# Mutating an antibody Fv against Paim-1

Paim-1 is an alpha-amylase inhibitor from Streptomyces olivaceoviridis.

Target sequence: ASEPAPACVVMYESWRYTTAANNCADTVSVSVAYQDGATGPCATLPPGAVTTVGEGYLGEHGHPDHLALCPSS

Starting Fv: VH: QVQLVQSGAEVKKPGASVKVSCKAFGYTSDDNIIHWVRQAPGQGLEWVGWIILGKGDTNYAQKFQGRVTMTRDTSISTAYMELSRLRSDDTAVYYCARESDVGLYLGIWGQGTMVTVSS VL: DIQMTQSPSSVSASVGDRVTIACRASESIGSILNWYQQRPGKAPQLLIYAASILQSGVPSRFSGSGSGTDFTLTINSLQPEDFATYYCQQDYTPPVTFGGGTKLEIK

Modelled complex:
Amino acid sequence: ASEPAPACVVMYESWRYTTAANNCADTVSVSVAYQDGATGPCATLPPGAVTTVGEGYLGEHGHPDHLALCPSS
Amino acid sequence: QVQLVQSGAEVKKPGASVKVSCKAFGYTSDDNIIHWVRQAPGQGLEWVGWIILGKGDTNYAQKFQGRVTMTRDTSISTAYMELSRLRSDDTAVYYCARESDVGLYLGIWGQGTMVTVSS
Amino acid sequence: DIQMTQSPSSVSASVGDRVTIACRASESIGSILNWYQQRPGKAPQLLIYAASILQSGVPSRFSGSGSGTDFTLTINSLQPEDFATYYCQQDYTPPVTFGGGTKLEIK
């Protein structure tokens, strides 16, 4: 089980996309954890980055639950 | 920087069809989504639908289902919206807008195309 | 369909004033709420996305807040170029819907 991402990494949920914004001072690597237990791939976000991290809530895994820290490669 | 340039104004009679083009200049990709939004004179913004440029998949607002067709020609980076069986209340400026790469907003808008439907 | 209700429909204000514009969604849209500015005769331009994130190049006198159903756009120290119509827009759930707009006029 991965640690939750810091609060300065914000998750945005919509029907098509789950998006993460890194408002932290440091680079953070995160993956989306869905309510059905699935996880998305690990994404590395520099400070200020906004990027899609997975499908939205009408996708295969339904609603996302949170962002979790993941090891970067 | 990406720009969207639309075709010129159209004057049509009721019952006719109109086809508006939206040409993208600058970087484009197959994942780009073009939205169409209209605005009747003195009124607010109304979403018509969108098209995914690469695949051509479309999604239309229910109000326009059966009357609107959105297509594209990726070789010239151009999206099209055709509206048939025009009525006087279809008079509006029709905008194309490109969805951002992160999907949250419509970041780049065309200049608009005035379509006037009059008897 | 999610209905977006803006208030007021118009407001008169002077340069230097602080103005707030409200937008209410008919059901929760999380934070997926955008604000656009439209000057007369021009296409809309994005100001704020995701309720509170300013688009690059937007002056810091613009700010957005809210989540769920109730959102506000605030303009601090109004400037002459800010007299325009403002629209909120949700993309949380299809179809995409806009508020009715708020026209900001010089007093």

The site comprised the strand residues Tyr12, Glu13, Tyr17, Thr19 and Val50 to Thr52, and the loop residues Ser14, Trp15, Arg16, Tyr57, Leu58 and His63. Target residues have no prefix, while H: and L: mark the antibody's heavy and light chains, each numbered sequentially.

All structures and outcomes here were computed, and none was measured experimentally. Each design was made from, and compared with, the parent sequence, meaning the best one found up to that point.

## L:Ser31→Val

L:Ser31→Val, in CDR-L1, was computed to be neutral and was not kept. Serine and valine both rested against Tyr12. H:Glu99 gained a hydrogen bond to Tyr17 and H:Trp50 reached Arg16, but L:Ile53 lost Tyr12. A more hydrophobic neighbor for that ring brought no evident benefit.

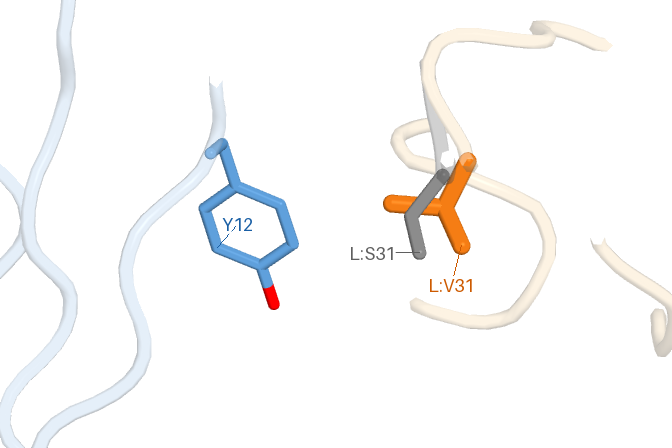
L:Ser31→Val beside Tyr12, with the old side chain gray, the new one orange and target residues blue. Dashes in these pictures mark polar contacts in a single prediction; only those that persist from model to model count as bonds in the text.

## H:Gly103→Phe

The CDR-H3 mutation H:Gly103→Phe made little computed difference, so the parent sequence stood. Glycine had only grazed Tyr17, whereas phenylalanine lay against Tyr12 and Thr19. However, H:Leu104 moved from Thr19 to Trp15 and Arg16, and L:Asp91 lost a hydrogen bond to Trp15, which may have offset the added packing.

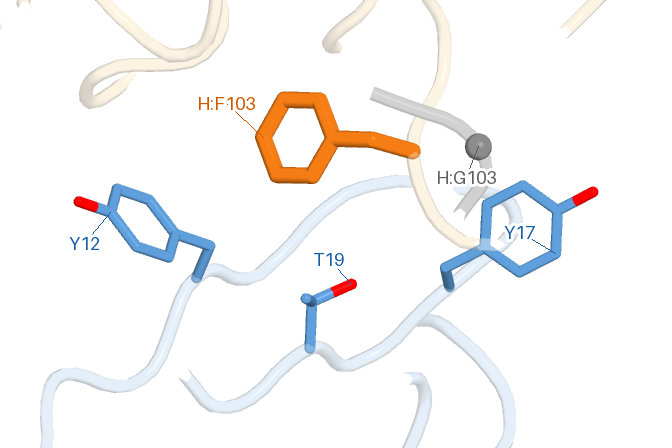
H:Gly103→Phe with Tyr12, Tyr17 and Thr19.

## H:Glu99→Ile / L:Tyr49→Leu

Together, H:Glu99→Ile / L:Tyr49→Leu were computed to be strongly unfavorable and were dropped. The CDR-H3 glutamate had formed a salt bridge with Arg16, and the framework tyrosine had brushed Val50. The mutant could not be placed reliably on the target, so its contacts were unknown. Removing a charge partner of Arg16 was a plausible cause, though neither mutation was tried alone.

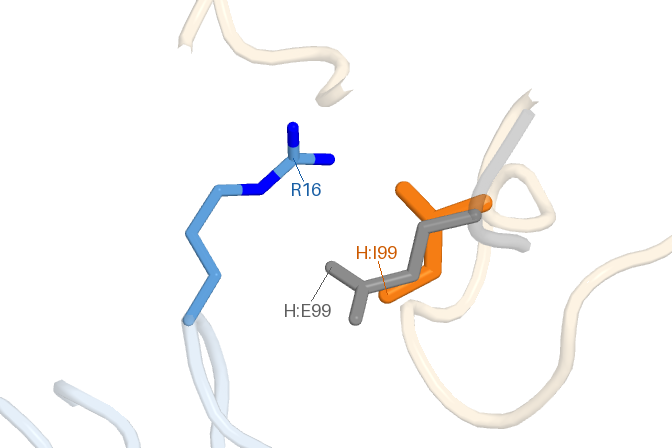
H:Glu99→Ile near Arg16, with the old binder overlaid on the new pose.

## H:Leu106→Phe / L:Ile32→Val / L:Asp91→Ile

The design H:Leu106→Phe / L:Ile32→Val / L:Asp91→Ile was computed to be unfavorable and was set aside. In CDR-L1, L:Ile32 had covered Tyr12, Glu13 and Ser14, but the shorter valine scarcely reached Glu13. In CDR-L3, L:Ile91 replaced the aspartate's hydrogen bonds to Trp15 with nonpolar contact. Neither residue at H:106 engaged the target steadily. Either the thinner packing or the lost hydrogen bonds could have been responsible.

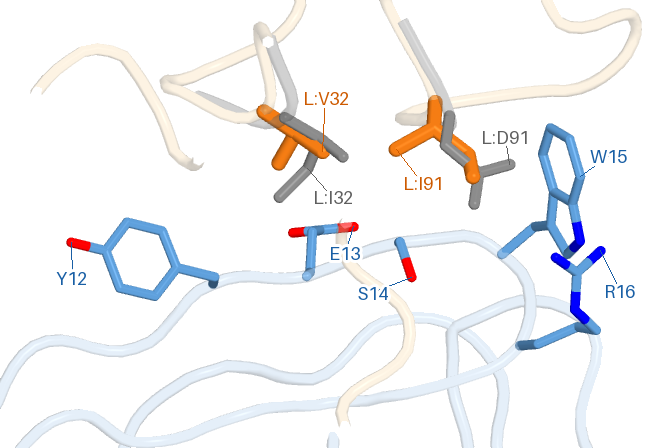
L:Asp91→Ile / L:Ile32→Val along the stretch from Tyr12 to Arg16.

## H:Ile33→Leu

On its own, H:Ile33→Leu in CDR-H1 was computed to be strongly favorable, and this design became the parent sequence. Isoleucine had leaned on Arg16 alone, while leucine met both Trp15 and Arg16. The two side chains are the same size, but leucine branches farther from the backbone, which probably suited the surface formed by these adjacent residues. The gain came despite L:Asp91 losing its backbone hydrogen bond to Trp15.

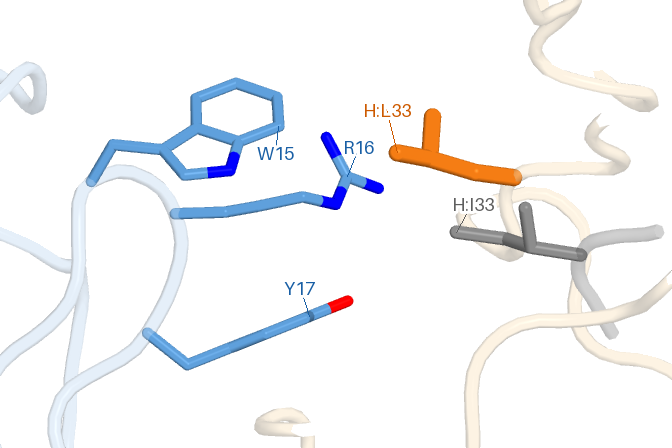
H:Ile33→Leu with Trp15, Arg16 and Tyr17.

## L:Ile53→Val / L:Tyr92→Arg

The computed effect of L:Ile53→Val / L:Tyr92→Arg was negligible, and neither was retained. The CDR-L3 arginine preserved the tyrosine's backbone hydrogen bonds with Trp15 and Tyr57 and its packing against Glu13 and Tyr57, giving up Ser14 but adding a salt bridge to Glu13. In CDR-L2, valine largely withdrew from Tyr12. The new charge pair and the looser packing may have cancelled.

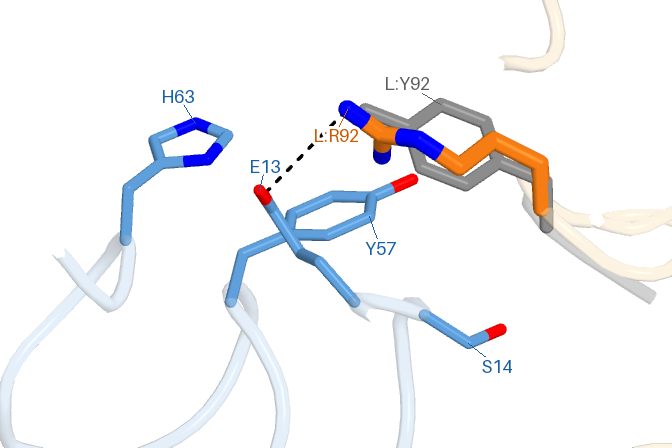
L:Tyr92→Arg among Glu13, Ser14, Tyr57 and His63.

## H:Asn32→Glu / L:Thr93→Leu

H:Asn32→Glu / L:Thr93→Leu was computed to be highly unfavorable and was discarded. The CDR-L3 threonine had hydrogen-bonded to Tyr57, which leucine could only lie against. In CDR-H1, the asparagine's faint contact with Arg16 gave way to a glutamate with no stable target partner. L:Tyr92 also lost Ser14, and L:Pro94 lost Leu58. A bulky nonpolar residue may have disturbed CDR-L3, but the heavy-chain mutation could not be excluded.

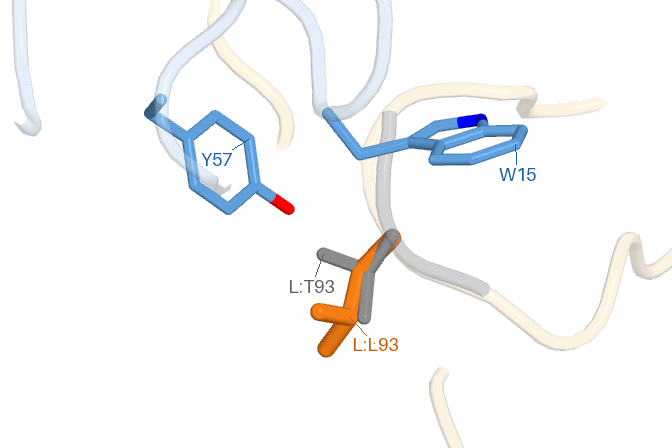
L:Thr93→Leu beside Trp15 and Tyr57.

## L:Asp91→Asn / L:Thr93→Ser

The CDR-L3 pair L:Asp91→Asn / L:Thr93→Ser was computed to be slightly favorable, and both were carried forward. Asparagine kept the hydrogen bond to Trp15 and added a backbone hydrogen bond to Ser14, while serine maintained the bond to Tyr57. Elsewhere, H:Val102 gained Thr51 and Thr52, and the salt bridge from H:Glu99 to Arg16 disappeared. Compact polar side chains seemed to suit this loop, though their separate contributions were unresolved.

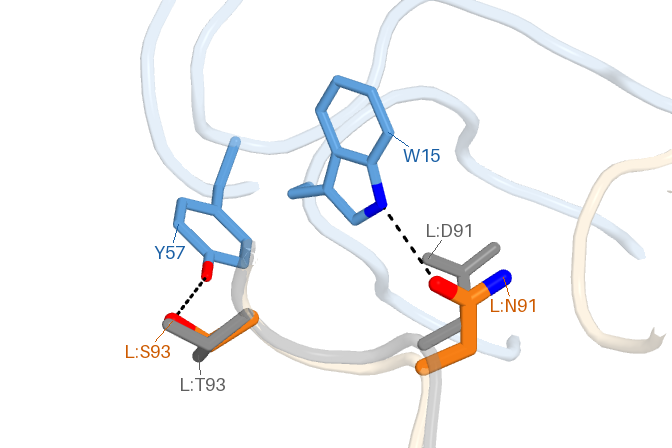
L:Asp91→Asn / L:Thr93→Ser with Trp15 and Tyr57.

## H:Leu104→Met / L:Ala50→Leu / L:Tyr92→Met

Combining H:Leu104→Met / L:Ala50→Leu / L:Tyr92→Met was computed to be neutral, leaving the parent sequence unchanged. In CDR-H3, methionine exchanged the leucine's Thr19 contact for Ser14 and Tyr17. L:Leu50 in CDR-L2 met Tyr12 as alanine had. L:Met92 stopped packing against Tyr57 but retained Glu13 and the backbone hydrogen bonds with Trp15 and Tyr57. As with arginine earlier, this suggested that the main chain did much of the work at L:92.

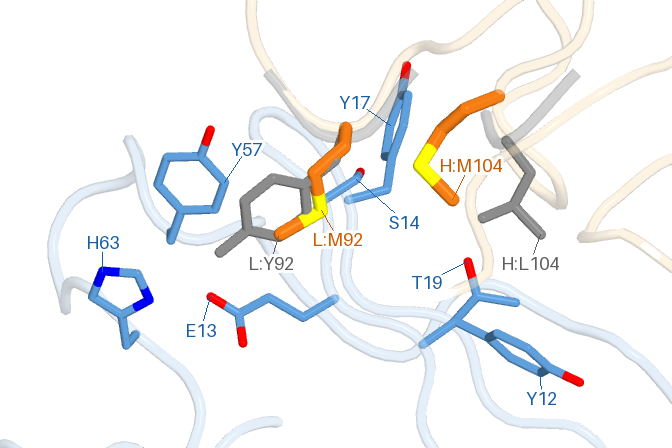
L:Tyr92→Met / H:Leu104→Met with nearby residues including Glu13, Ser14, Tyr17, Thr19 and Tyr57.

## H:Gly103→Trp / L:Ile32→Tyr / L:Ala50→Ile

The mutations H:Gly103→Trp / L:Ile32→Tyr / L:Ala50→Ile were computed to be very unfavorable and went no further. Previously, the glycine had skimmed Tyr17, the isoleucine had contacted Tyr12 and Glu13, and the alanine had sat against Tyr12. No trustworthy arrangement of the new complex emerged. Enlarging all three residues at once may have crowded the strand surface, although the contacts could not confirm this.

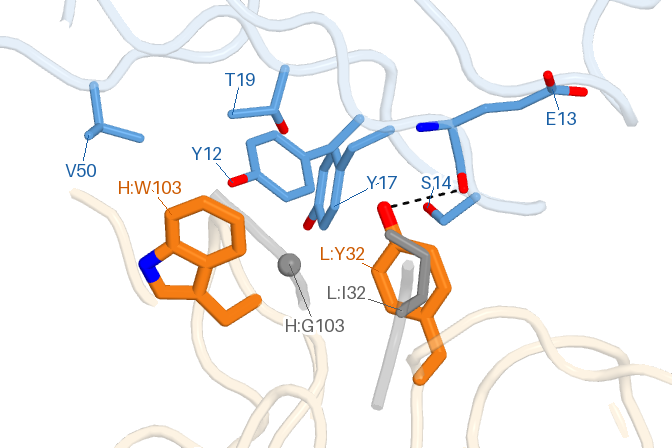
L:Ile32→Tyr / H:Gly103→Trp with Tyr12, Glu13, Ser14, Tyr17, Thr19 and Val50.

## H:Leu33→Ile

The reversion H:Leu33→Ile was computed to be strongly unfavorable, so leucine stayed. Isoleucine again touched Arg16 without reaching Trp15, and L:Asn91 lost its backbone hydrogen bond to Ser14. This isolated swap had now produced a large effect in both directions, supporting the inference that side-chain shape at H:33 mattered for engaging Trp15.

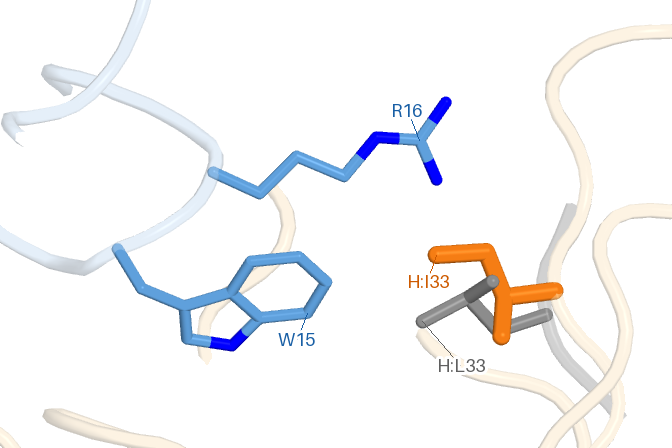
H:Leu33→Ile beside Trp15 and Arg16.

## H:Ile52→Glu / H:Val102→Thr / L:Ser31→Ala

H:Ile52→Glu / H:Val102→Thr / L:Ser31→Ala was computed to be favorable by a small margin and became the parent sequence. In CDR-H2, an isoleucine that hardly reached Arg16 became a glutamate salt-bridged to it, and the bridge from H:Glu99 returned. In CDR-H3, valine had made a backbone hydrogen bond to Thr19 and covered Val50 to Thr52, whereas threonine nestled against Thr19 and Thr51. L:Ala31 kept the serine's Tyr12 contact. Better charge pairing around Arg16 was one possible explanation, but no mutation was isolated.

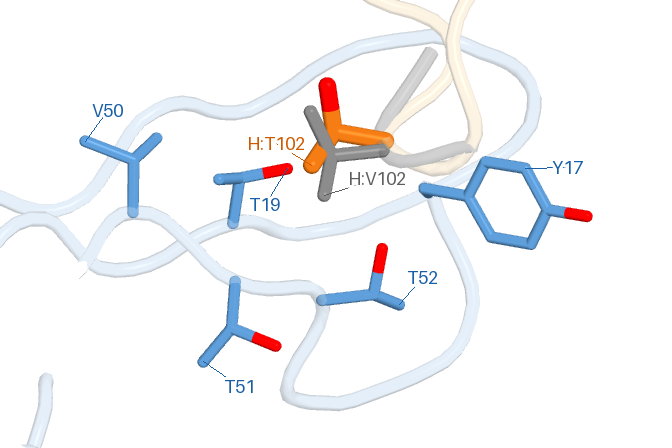
H:Val102→Thr with Tyr17, Thr19, Val50, Thr51 and Thr52.

## L:Ile29→Val / L:Gly30→Lys

In CDR-L1, L:Ile29→Val / L:Gly30→Lys was computed to be neutral and was not adopted. Neither residue at L:29 made lasting contact with the target. Lysine formed a salt bridge with Glu13 where glycine had had no steady partner, but L:Ser93 lost its hydrogen bond to Tyr57, perhaps an even trade.

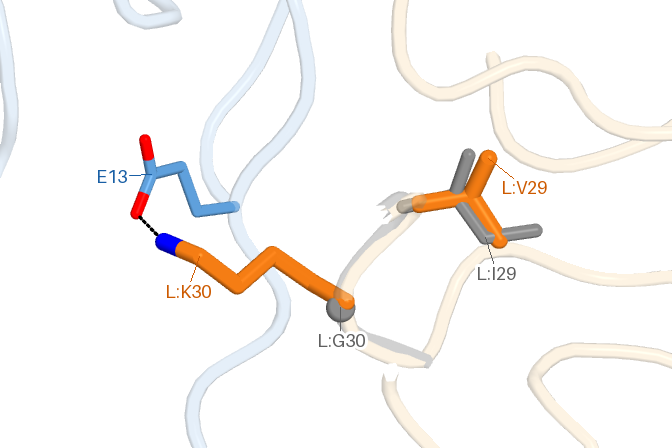
L:Gly30→Lys / L:Ile29→Val shown with Glu13.

## L:Ile53→Leu

No appreciable change was computed for L:Ile53→Leu, and isoleucine remained. Both isomers lay against Tyr12 from CDR-L2. H:Thr102 gained a backbone hydrogen bond to Thr19, while L:Pro94 lost Leu58. Branching appeared to matter much less here than at H:33.

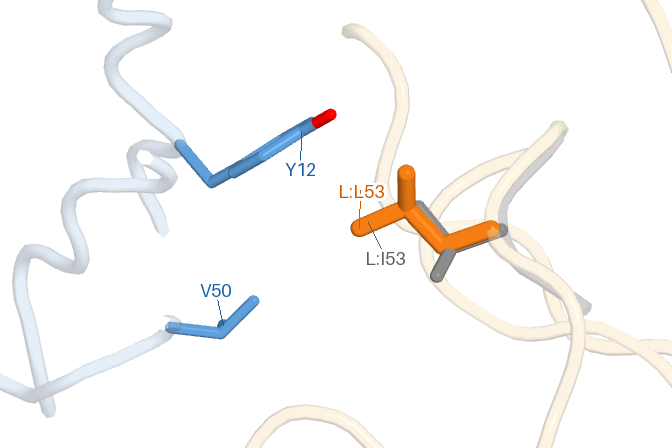
L:Ile53→Leu beside Tyr12 and Val50.

## L:Gly30→Lys / L:Ile53→Leu

Pairing L:Gly30→Lys / L:Ile53→Leu gave a neutral computed result, so the parent sequence held. Lysine again added a salt bridge to Glu13, and leucine took over the Tyr12 contact. H:Asp101 gained a backbone hydrogen bond to Thr52, but L:Ser93 lost its bond to Tyr57 and L:Pro94 parted from Leu58, possibly balancing the gains.

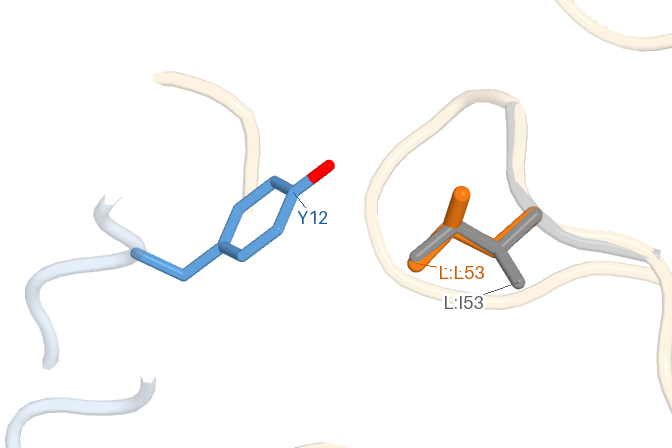
L:Ile53→Leu next to Tyr12.

## L:Ile29→Val / L:Gly30→Lys / L:Ile53→Leu

The triple mutation L:Ile29→Val / L:Gly30→Lys / L:Ile53→Leu was computed to be about level with the parent sequence and was not kept. Its contacts changed as in the preceding design, with lysine at Glu13 and leucine at Tyr12. Valine found no steady partner, consistent with L:29 contributing little directly.

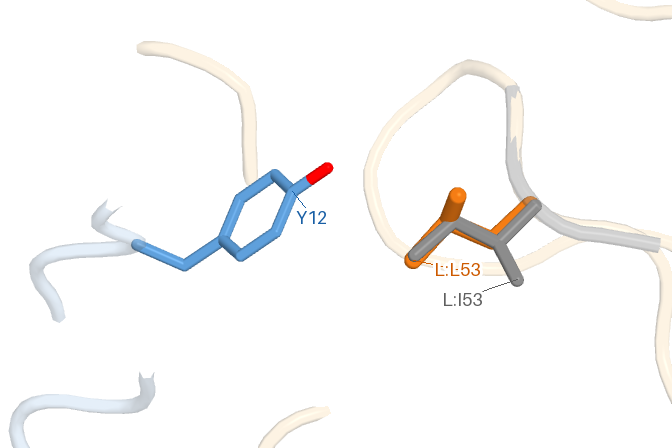
L:Ile53→Leu and Tyr12 in the triple mutant.

## L:Ile32→Thr / L:Ile53→Met

L:Ile32→Thr / L:Ile53→Met was computed to be unfavorable and was rejected. Threonine replaced packing against Tyr12 and Glu13 with a hydrogen bond to the Glu13 backbone. Methionine made only glancing contact with Tyr12, Asn23 and Val50, and L:Asn91 lost its bond to Ser14. Both mutations took nonpolar cover away from Tyr12, which the new hydrogen bond apparently did not repay.

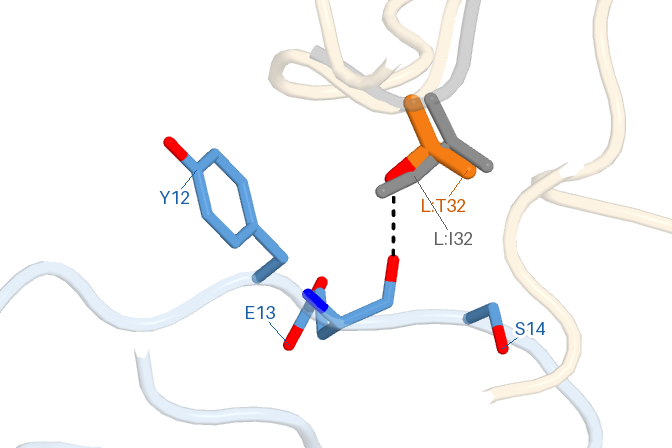
L:Ile32→Thr with Tyr12, Glu13 and Ser14.

## H:Gly103→Glu / L:Ala31→Glu

Introducing H:Gly103→Glu / L:Ala31→Glu was computed to be strongly unfavorable, and neither was kept. H:Glu103 pressed against Tyr17, which glycine had only brushed, and formed a salt bridge with Arg16. However, Arg16 lost its bridge to H:Glu52 and its backbone hydrogen bond with H:Asp31. L:Glu31 contacted Tyr12 as alanine had. The new heavy-chain acid may have displaced better partners of Arg16, or the light-chain acid may have been poorly suited to the Tyr12 and Glu13 patch.

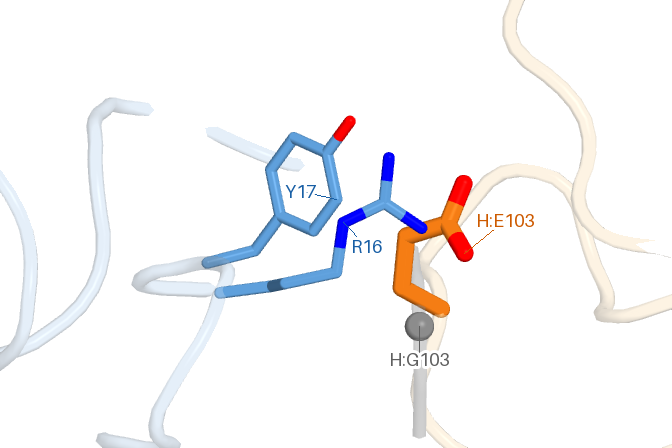
H:Gly103→Glu beside Arg16 and Tyr17.

## The resulting Fv

The best design overall carried H:Ile33→Leu / H:Ile52→Glu / H:Val102→Thr / L:Ser31→Ala / L:Asp91→Asn / L:Thr93→Ser. It was computed to be far more favorable than the starting Fv, and its interface was predicted with confidence.

Final Fv: VH: QVQLVQSGAEVKKPGASVKVSCKAFGYTSDDNLIHWVRQAPGQGLEWVGWIELGKGDTNYAQKFQGRVTMTRDTSISTAYMELSRLRSDDTAVYYCARESDTGLYLGIWGQGTMVTVSS VL: DIQMTQSPSSVSASVGDRVTIACRASESIGAILNWYQQRPGKAPQLLIYAASILQSGVPSRFSGSGSGTDFTLTINSLQPEDFATYYCQQNYSPPVTFGGGTKLEIK

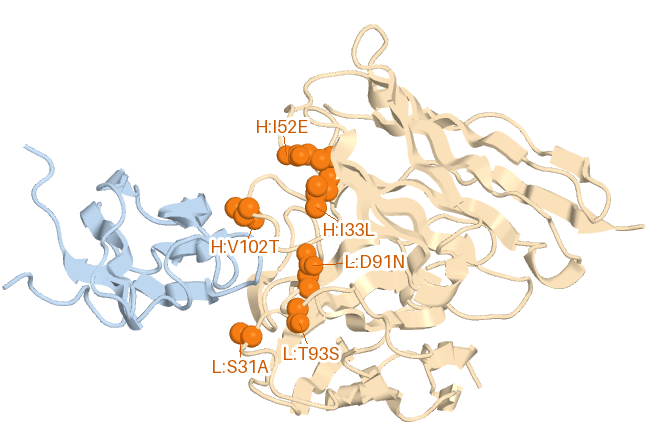
The whole final complex, with Paim-1 pale blue, the Fv pale orange and side chains that differ from the start as orange spheres.

## What Paim-1 wants from a binder

The predictions favored a close fit around Trp15 and Arg16. The clearest preference was for leucine over isoleucine at H:33, where it reached both. In the best design, Trp15 was also flanked by H:Trp50 and L:Pro94 and hydrogen-bonded to L:Asn91, while Arg16 paired with the acids H:Glu52 and H:Glu99 and made a backbone hydrogen bond with H:Asp31.

Around Tyr12, the favored surface was aliphatic, with isoleucine at L:32, isoleucine or leucine at L:53, and alanine sufficient at L:31 and L:50. Tyr57 was best matched by a small hydroxyl residue at L:93 and by backbone hydrogen bonding from L:92, whose side chain could vary. H:Thr102 and H:Leu104 supplied moderate bulk over Thr19.

Extra salt bridges to Glu13 brought no net predicted gain. The changes to avoid, each seen only in combination with others, were removing the acid at H:99, shortening L:32, making L:91 or L:93 hydrophobic, enlarging several residues over the strands at once, and placing acids at H:103 and L:31.